The target is A3F13_00320, a bacterial protein of the UPF0102 family. Its site for this antibody Fv spans a helical surface, neighbouring strand residues and the C-terminal tail.

Target sequence: MSVDLEKNTVVIGNLAEEDACQFLKKQGLIFVEKNFTVYDQNGKKNGEIDLIMRDGDYHVFIEVKTRSNPNYGNSLEMISKQKIARIIRTATRFLQHGDLLDNTYCRFDVIGISQSLEKPNTQTITWIKDAFQVQY

Starting design: VH: QVQLVQSGAEVKKPGASVKVSCKASGYTFTLSYINWVRQAPRQGLEWMGMIRVEDGDTRYAQKFKDRVTMTRDTSTSTVYMELSSLRSEDTAVYYCARSYAQFGFLTLDYWGQGTLVTVSS VL: DIVMTQTPLSLSVTPGQPASISCRSSESIENSQGLILLYWYLHKPGQPPQLLIYLAEDLFSGVPDRFSGSGSGTDFTLKISRVEAEDVGVYYCMQGYQIPPTFGGGTKVEIK

A model of the two together, with the target as the first chain:
Amino acid sequence: MSVDLEKNTVVIGNLAEEDACQFLKKQGLIFVEKNFTVYDQNGKKNGEIDLIMRDGDYHVFIEVKTRSNPNYGNSLEMISKQKIARIIRTATRFLQHGDLLDNTYCRFDVIGISQSLEKPNTQTITWIKDAFQVQY
Amino acid sequence: QVQLVQSGAEVKKPGASVKVSCKASGYTFTLSYINWVRQAPRQGLEWMGMIRVEDGDTRYAQKFKDRVTMTRDTSTSTVYMELSSLRSEDTAVYYCARSYAQFGFLTLDYWGQGTLVTVSS
Amino acid sequence: DIVMTQTPLSLSVTPGQPASISCRSSESIENSQGLILLYWYLHKPGQPPQLLIYLAEDLFSGVPDRFSGSGSGTDFTLKISRVEAEDVGVYYCMQGYQIPPTFGGGTKVEIK
């Protein structure tokens, strides 16, 4: 019986996004949306935001990063330049859709989730507020 | 609904000054820059400068730096552009246009209706 | 200052036919995050300029999807898949990468 490694990776990613959401709710943030996706004219995915929350007057756009086999250490390894551009464009589309672009503050956060190999039911969650800003 | 409403047309003599107003409504005024762009007859668009509404900080194009002053009044949601030492080549339609402070892109998304300033002797 | 060069200077189009406008920047207008700070405006007679496209390829709210933007490096294109009478006016590209932001010279679009 073979295991579909691609399916297992998707399931782990979805669980991590839910864990990030619950963690942030405990920090006082209010859920707005998950997996907000935009498509180009050919129906191809053109951007995705893993998690959108409110923190007071801010809309917070959150990238959730996971490791299935973590080396312990806060791996704030980069979100690629291309990914950052896609996140910013997708966030702009979200704000426009809701008529929010000129009426709300926003920021971009990263949640990193690592699994403990020594304690299998233990996670390390790292929250980096304002992990990147829109550059001028 | 976002609106930028400008003051009316003006006729001036060379050497005078003009002050054009731009009143904003329908959005959070302090989250914006107000930019000024002009168009002389049969010419293209020319950016003159901008003011950050929150704190009044200004940036001017080098061409206008010594003659332009931009101010704002947050209590009336109004920005002013004053151009001094007018010349005939300053005859143009003057537009205000907003951009977002938090997305620091110079995306001029909503524009005022324009103010014709005519400078003639 | 970054120079923006548009071609053609004017374009006469039969209604329902496509149109294409080119814009070239004198240097890169891509920021450190990979965003291309290129904008397209339409200036109709008797109206203020209106934003069509921001960040090179993104449609502004309310703009019909017959408009599209593309490009990379220093070469950018605005396309209208089917020109309508309401599309008449002067089209400008603008870079927002450096202060001062600068506009192209304009492309006048007319109906035959």

Every structure and binding effect described here is computed rather than measured. Residues are numbered sequentially along each chain, not by an antibody scheme, and binder residues are marked heavy or light.

The first variant combines light p.Gly34Ala and p.Tyr54Arg. The CDR-L1 glycine grazes target Lys81 and Ala85, while the framework tyrosine rests against target Thr92 and Gln96 and hydrogen-bonds to the latter. The variant ranks far lower than the start and cannot be placed reliably on the target. Losing the tyrosine's contacts is a plausible cause, but the added methyl group could also contribute.

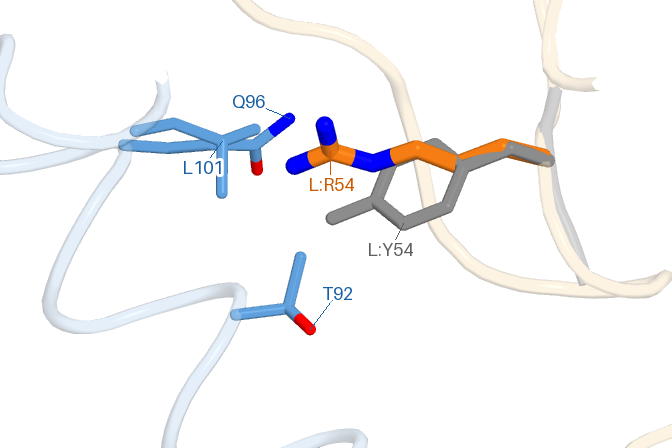
Light p.Tyr54Arg is laid onto the earlier design's pose, with the old side chain gray, the new one orange and target Thr92, Gln96 and Leu101 blue. These views use one predicted model apiece and draw its polar contacts as dashes; the description keeps to bonds found in a majority of the models.

Heavy p.Gln102Phe replaces a CDR-H3 glutamine that hydrogen-bonds to the backbone of target Thr104 and Cys106 and lies against Tyr105. The modelled interaction gets much weaker, and no dependable pose emerges. A rigid aromatic ring may be too bulky so close to the target's backbone.

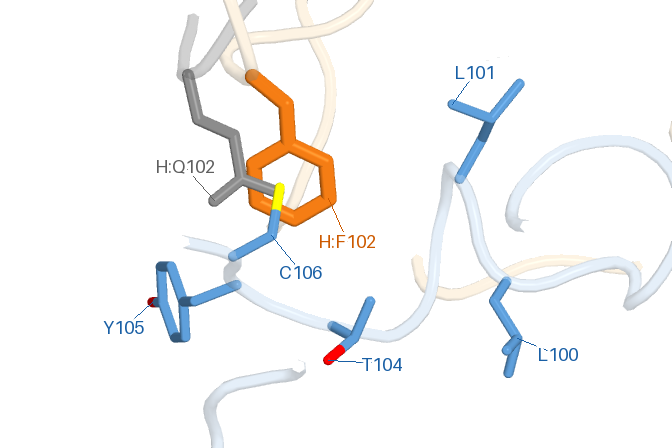
Heavy p.Gln102Phe is shown with target Leu101, Thr104, Tyr105 and Cys106.

Further along CDR-H3 come heavy p.Gly104Leu and p.Phe105Arg. The glycine just brushes target Tyr136, and the phenylalanine contacts target Ile88 and Val134. This variant ranks higher, and both edits are carried forward. The leucine now meets target Thr92, the arginine lies against Tyr136, and both hydrogen-bond to that tyrosine through their backbones. Meanwhile heavy Phe103 exchanges target Thr92, Leu101 and Phe108 for Ile88. A better hold on the target's last residue may explain the gain, though this variant cannot separate the two edits.

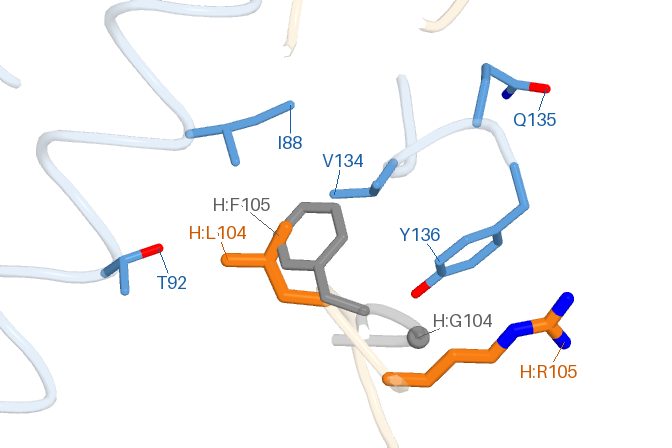
Heavy p.Gly104Leu and p.Phe105Arg appear beside target Ile88, Thr92, Val134 and Tyr136.

Light p.Asp58Gly changes a CDR-L2 aspartate that forms a salt bridge with target Arg89. The variant is expected to be a weaker binder than the best design so far. Glycine scarcely reaches the arginine, and light Tyr54 loses its contacts with target Gln96. New contacts elsewhere apparently do not make up for these and the missing charge pair.

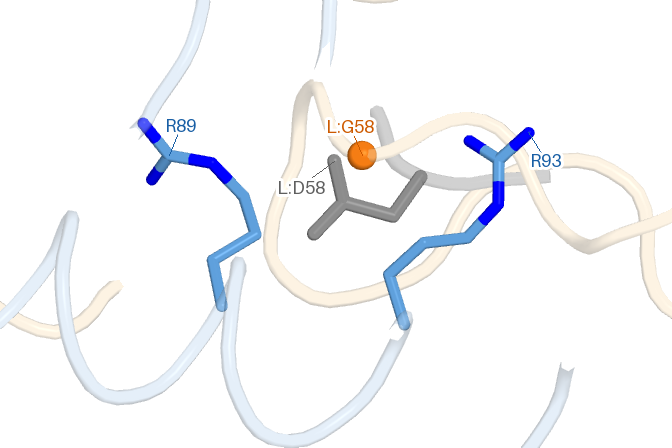
Light p.Asp58Gly is drawn with target Arg89 and Arg93.

Heavy p.Leu104Ala shortens the leucine that touches target Thr92 and bonds through its backbone to Tyr136. The result ranks far lower, with no trustworthy pose. Alanine can make the same backbone bond, so the leucine's nonpolar bulk probably matters, whether by covering the helix or by shaping the loop.

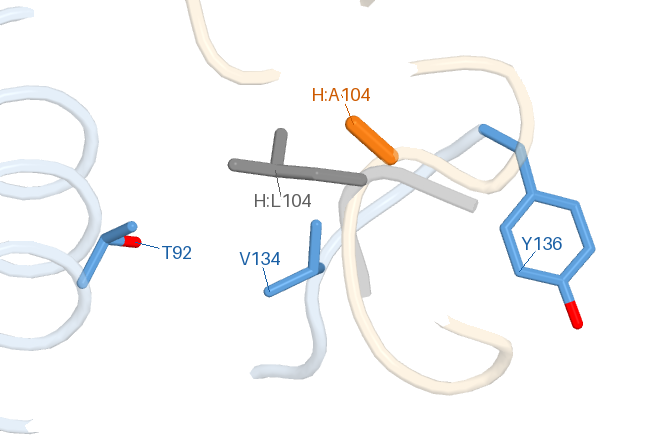
Heavy p.Leu104Ala is shown near target Thr92, Val134 and Tyr136.

In CDR-L1, light p.Asn31Gln lengthens a residue that contacts target Gln135 and hydrogen-bonds to its backbone. The ranking is essentially unchanged, so asparagine stays. Glutamine keeps that bond, suggesting that either amide serves, although some hydrogen bonds elsewhere come and go.

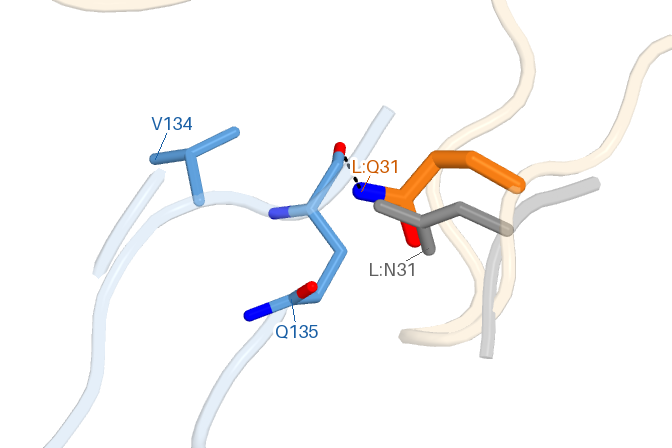
Light p.Asn31Gln appears with target Val134 and Gln135.

The next variant pairs heavy p.Gln102Ile with light p.Glu30Leu. In the best design so far, the glutamine lies against target Tyr105 and Cys106, and the glutamate forms a salt bridge with target Lys81. The modelled interaction gets weaker. Isoleucine retains both contacts, whereas leucine finds no lasting partner. The lost salt bridge is one possible reason, but neither edit is tested alone.

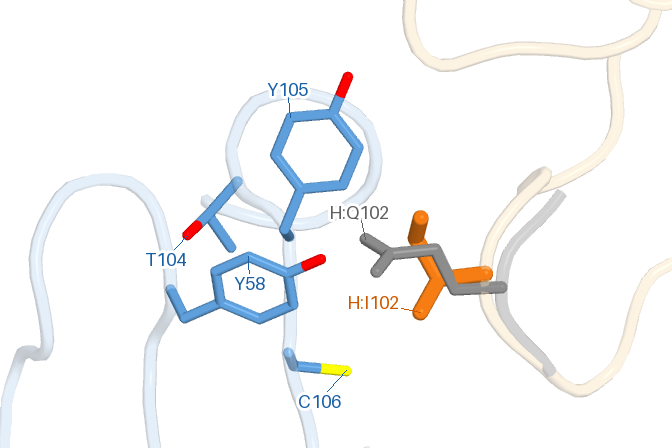
Heavy p.Gln102Ile is drawn beside target Tyr58, Thr104, Tyr105 and Cys106.

Heavy p.Phe103Ile replaces a CDR-H3 ring lying among target Ile88, Leu95, Cys106 and Val134. This variant is expected to be a stronger binder and becomes the best design so far. Isoleucine contacts target Ile88 and Phe108, while light Leu37 and Tyr97 gain contact with target Tyr136, and the backbone of light Phe67 bonds to target Gln41. A smaller side chain that remains hydrophobic may let the light chain settle closer.

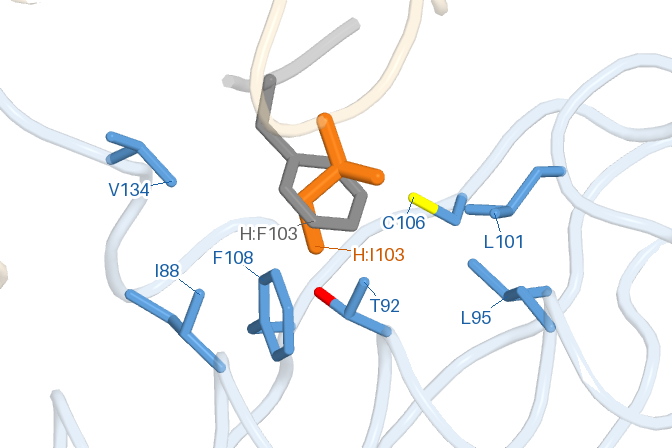
Heavy p.Phe103Ile is shown among target Ile88, Leu95, Cys106, Phe108 and Val134.

Heavy p.Ile103Thr and light p.Leu37Val then alter the isoleucine on target Ile88 and Phe108 and the leucine on target Tyr136. The pair ranks far lower and yields no reliable placement. Putting a hydroxyl into a hydrophobic patch is probably costly, though the shorter valine may share the blame.

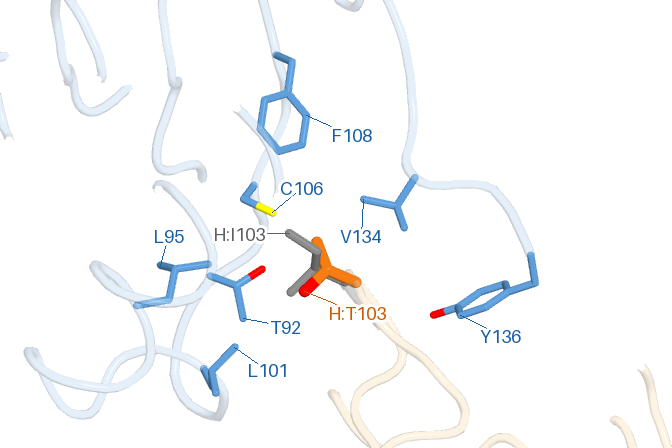
Heavy p.Ile103Thr appears with target Leu95, Cys106, Phe108 and Val134.

Heavy p.Arg105Phe restores the starting residue where arginine rests against target Tyr136 and bonds to it through the backbone. Predicted binding is weaker. Phenylalanine still touches the tyrosine but lacks the hydrogen bond, and a salt bridge between light Asp58 and target Arg93 also disappears. Since the bond to the tyrosine comes from the backbone, arginine may help by favouring a suitable loop shape.

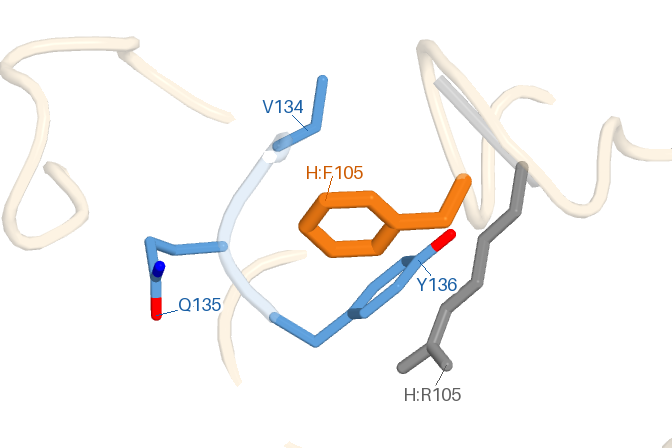
Heavy p.Arg105Phe is drawn with target Val134, Gln135 and Tyr136.

In CDR-H1, heavy p.Leu31Phe enlarges a residue touching target Asn103, Thr104 and Tyr105. The variant ranks about level, and the edit is not kept. The ring adds contact with target Asp102, but heavy Thr28 loses its hydrogen bonds to target Asp102 and Asn103, so gains and losses may cancel.

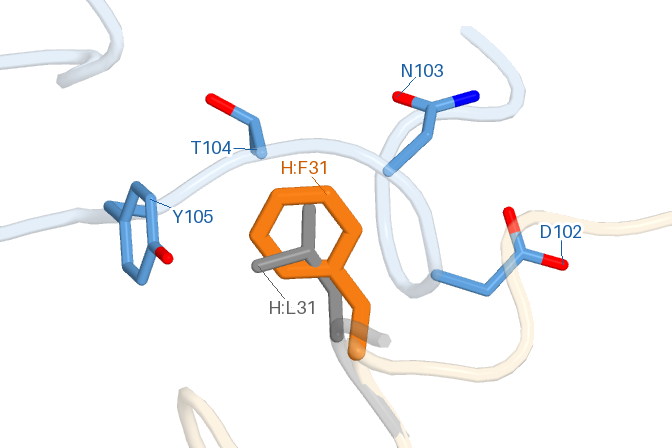
Heavy p.Leu31Phe is shown beside target Asp102, Asn103, Thr104 and Tyr105.

Heavy p.Arg105Phe returns, now with light p.Tyr97Leu in CDR-L3. Both old residues lie against target Tyr136. The combination ranks lower. Phenylalanine again keeps the contact without the backbone bond, and leucine hardly reaches the tyrosine. The outcome resembles that of the heavy-chain edit alone, which could account for it.

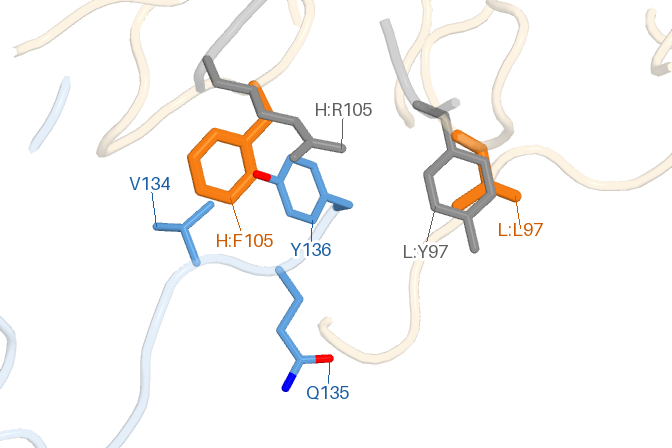
Heavy p.Arg105Phe and light p.Tyr97Leu appear with target Val134, Gln135 and Tyr136.

Light p.Tyr97Leu by itself replaces the ring that touches target Tyr136, leaving heavy Arg105 in place. The modelled interaction gets stronger, and the edit is carried forward. Leucine only skims the target's tyrosine, and heavy Glu54 loses a hydrogen bond to target Tyr105, so the contacts do not explain the gain. The result does point to the heavy-chain edit as the liability in the preceding pair.

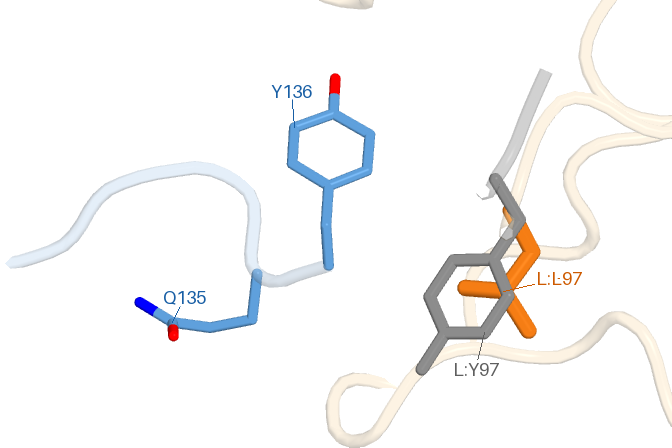
Light p.Tyr97Leu is drawn near target Gln135 and Tyr136.

Heavy p.Tyr27Ala removes a CDR-H1 ring that leans on target Asp102. Expected binding is about the same, and tyrosine is retained. Alanine makes only glancing contact, and heavy Thr28 loses its backbone bond to that aspartate. New contacts from heavy Glu54 to target Tyr105 and from heavy Tyr100 to target Leu95 may compensate.

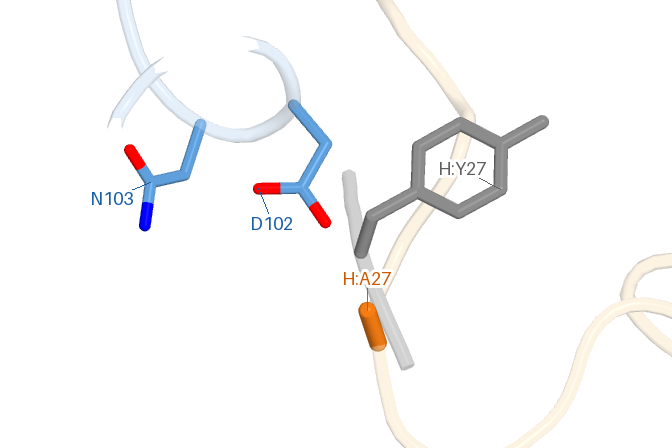
Heavy p.Tyr27Ala is shown with target Asp102 and Asn103.

The best design overall carries heavy p.Phe103Ile, p.Gly104Leu and p.Phe105Arg with light p.Tyr97Leu. It ranks far higher than the start, and its interface is predicted with confidence.

Final design: VH: QVQLVQSGAEVKKPGASVKVSCKASGYTFTLSYINWVRQAPRQGLEWMGMIRVEDGDTRYAQKFKDRVTMTRDTSTSTVYMELSSLRSEDTAVYYCARSYAQILRLTLDYWGQGTLVTVSS VL: DIVMTQTPLSLSVTPGQPASISCRSSESIENSQGLILLYWYLHKPGQPPQLLIYLAEDLFSGVPDRFSGSGSGTDFTLKISRVEAEDVGVYYCMQGLQIPPTFGGGTKVEIK

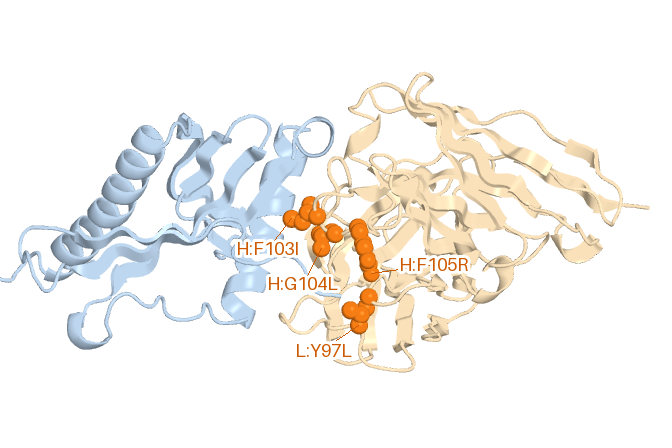
The whole final complex shows the target in pale blue and the binder in pale orange, with side chains that differ from the start as orange spheres.

Against this target, the predictions favour an interface built around CDR-H3: isoleucine at heavy 103 against target Ile88 and Phe108, leucine at heavy 104 against target Thr92, and arginine at heavy 105 beside target Tyr136. On the light chain, they favour aspartate at 58 opposite target Arg89 and, for unclear reasons, leucine over tyrosine at 97. Either amide suits light 31, and heavy 27 and 31 tolerate the size changes tried. Light Gln33 and Leu35 contact both helix and tail, but no variant tests them.

The predictions argue against phenylalanine at heavy 102, 103 or 105, alanine at heavy 104 and glycine at light 58. Less certainly, because the evidence comes from paired edits, they favour keeping heavy 103 nonpolar and retaining light Glu30, Gly34, Leu37 and Tyr54.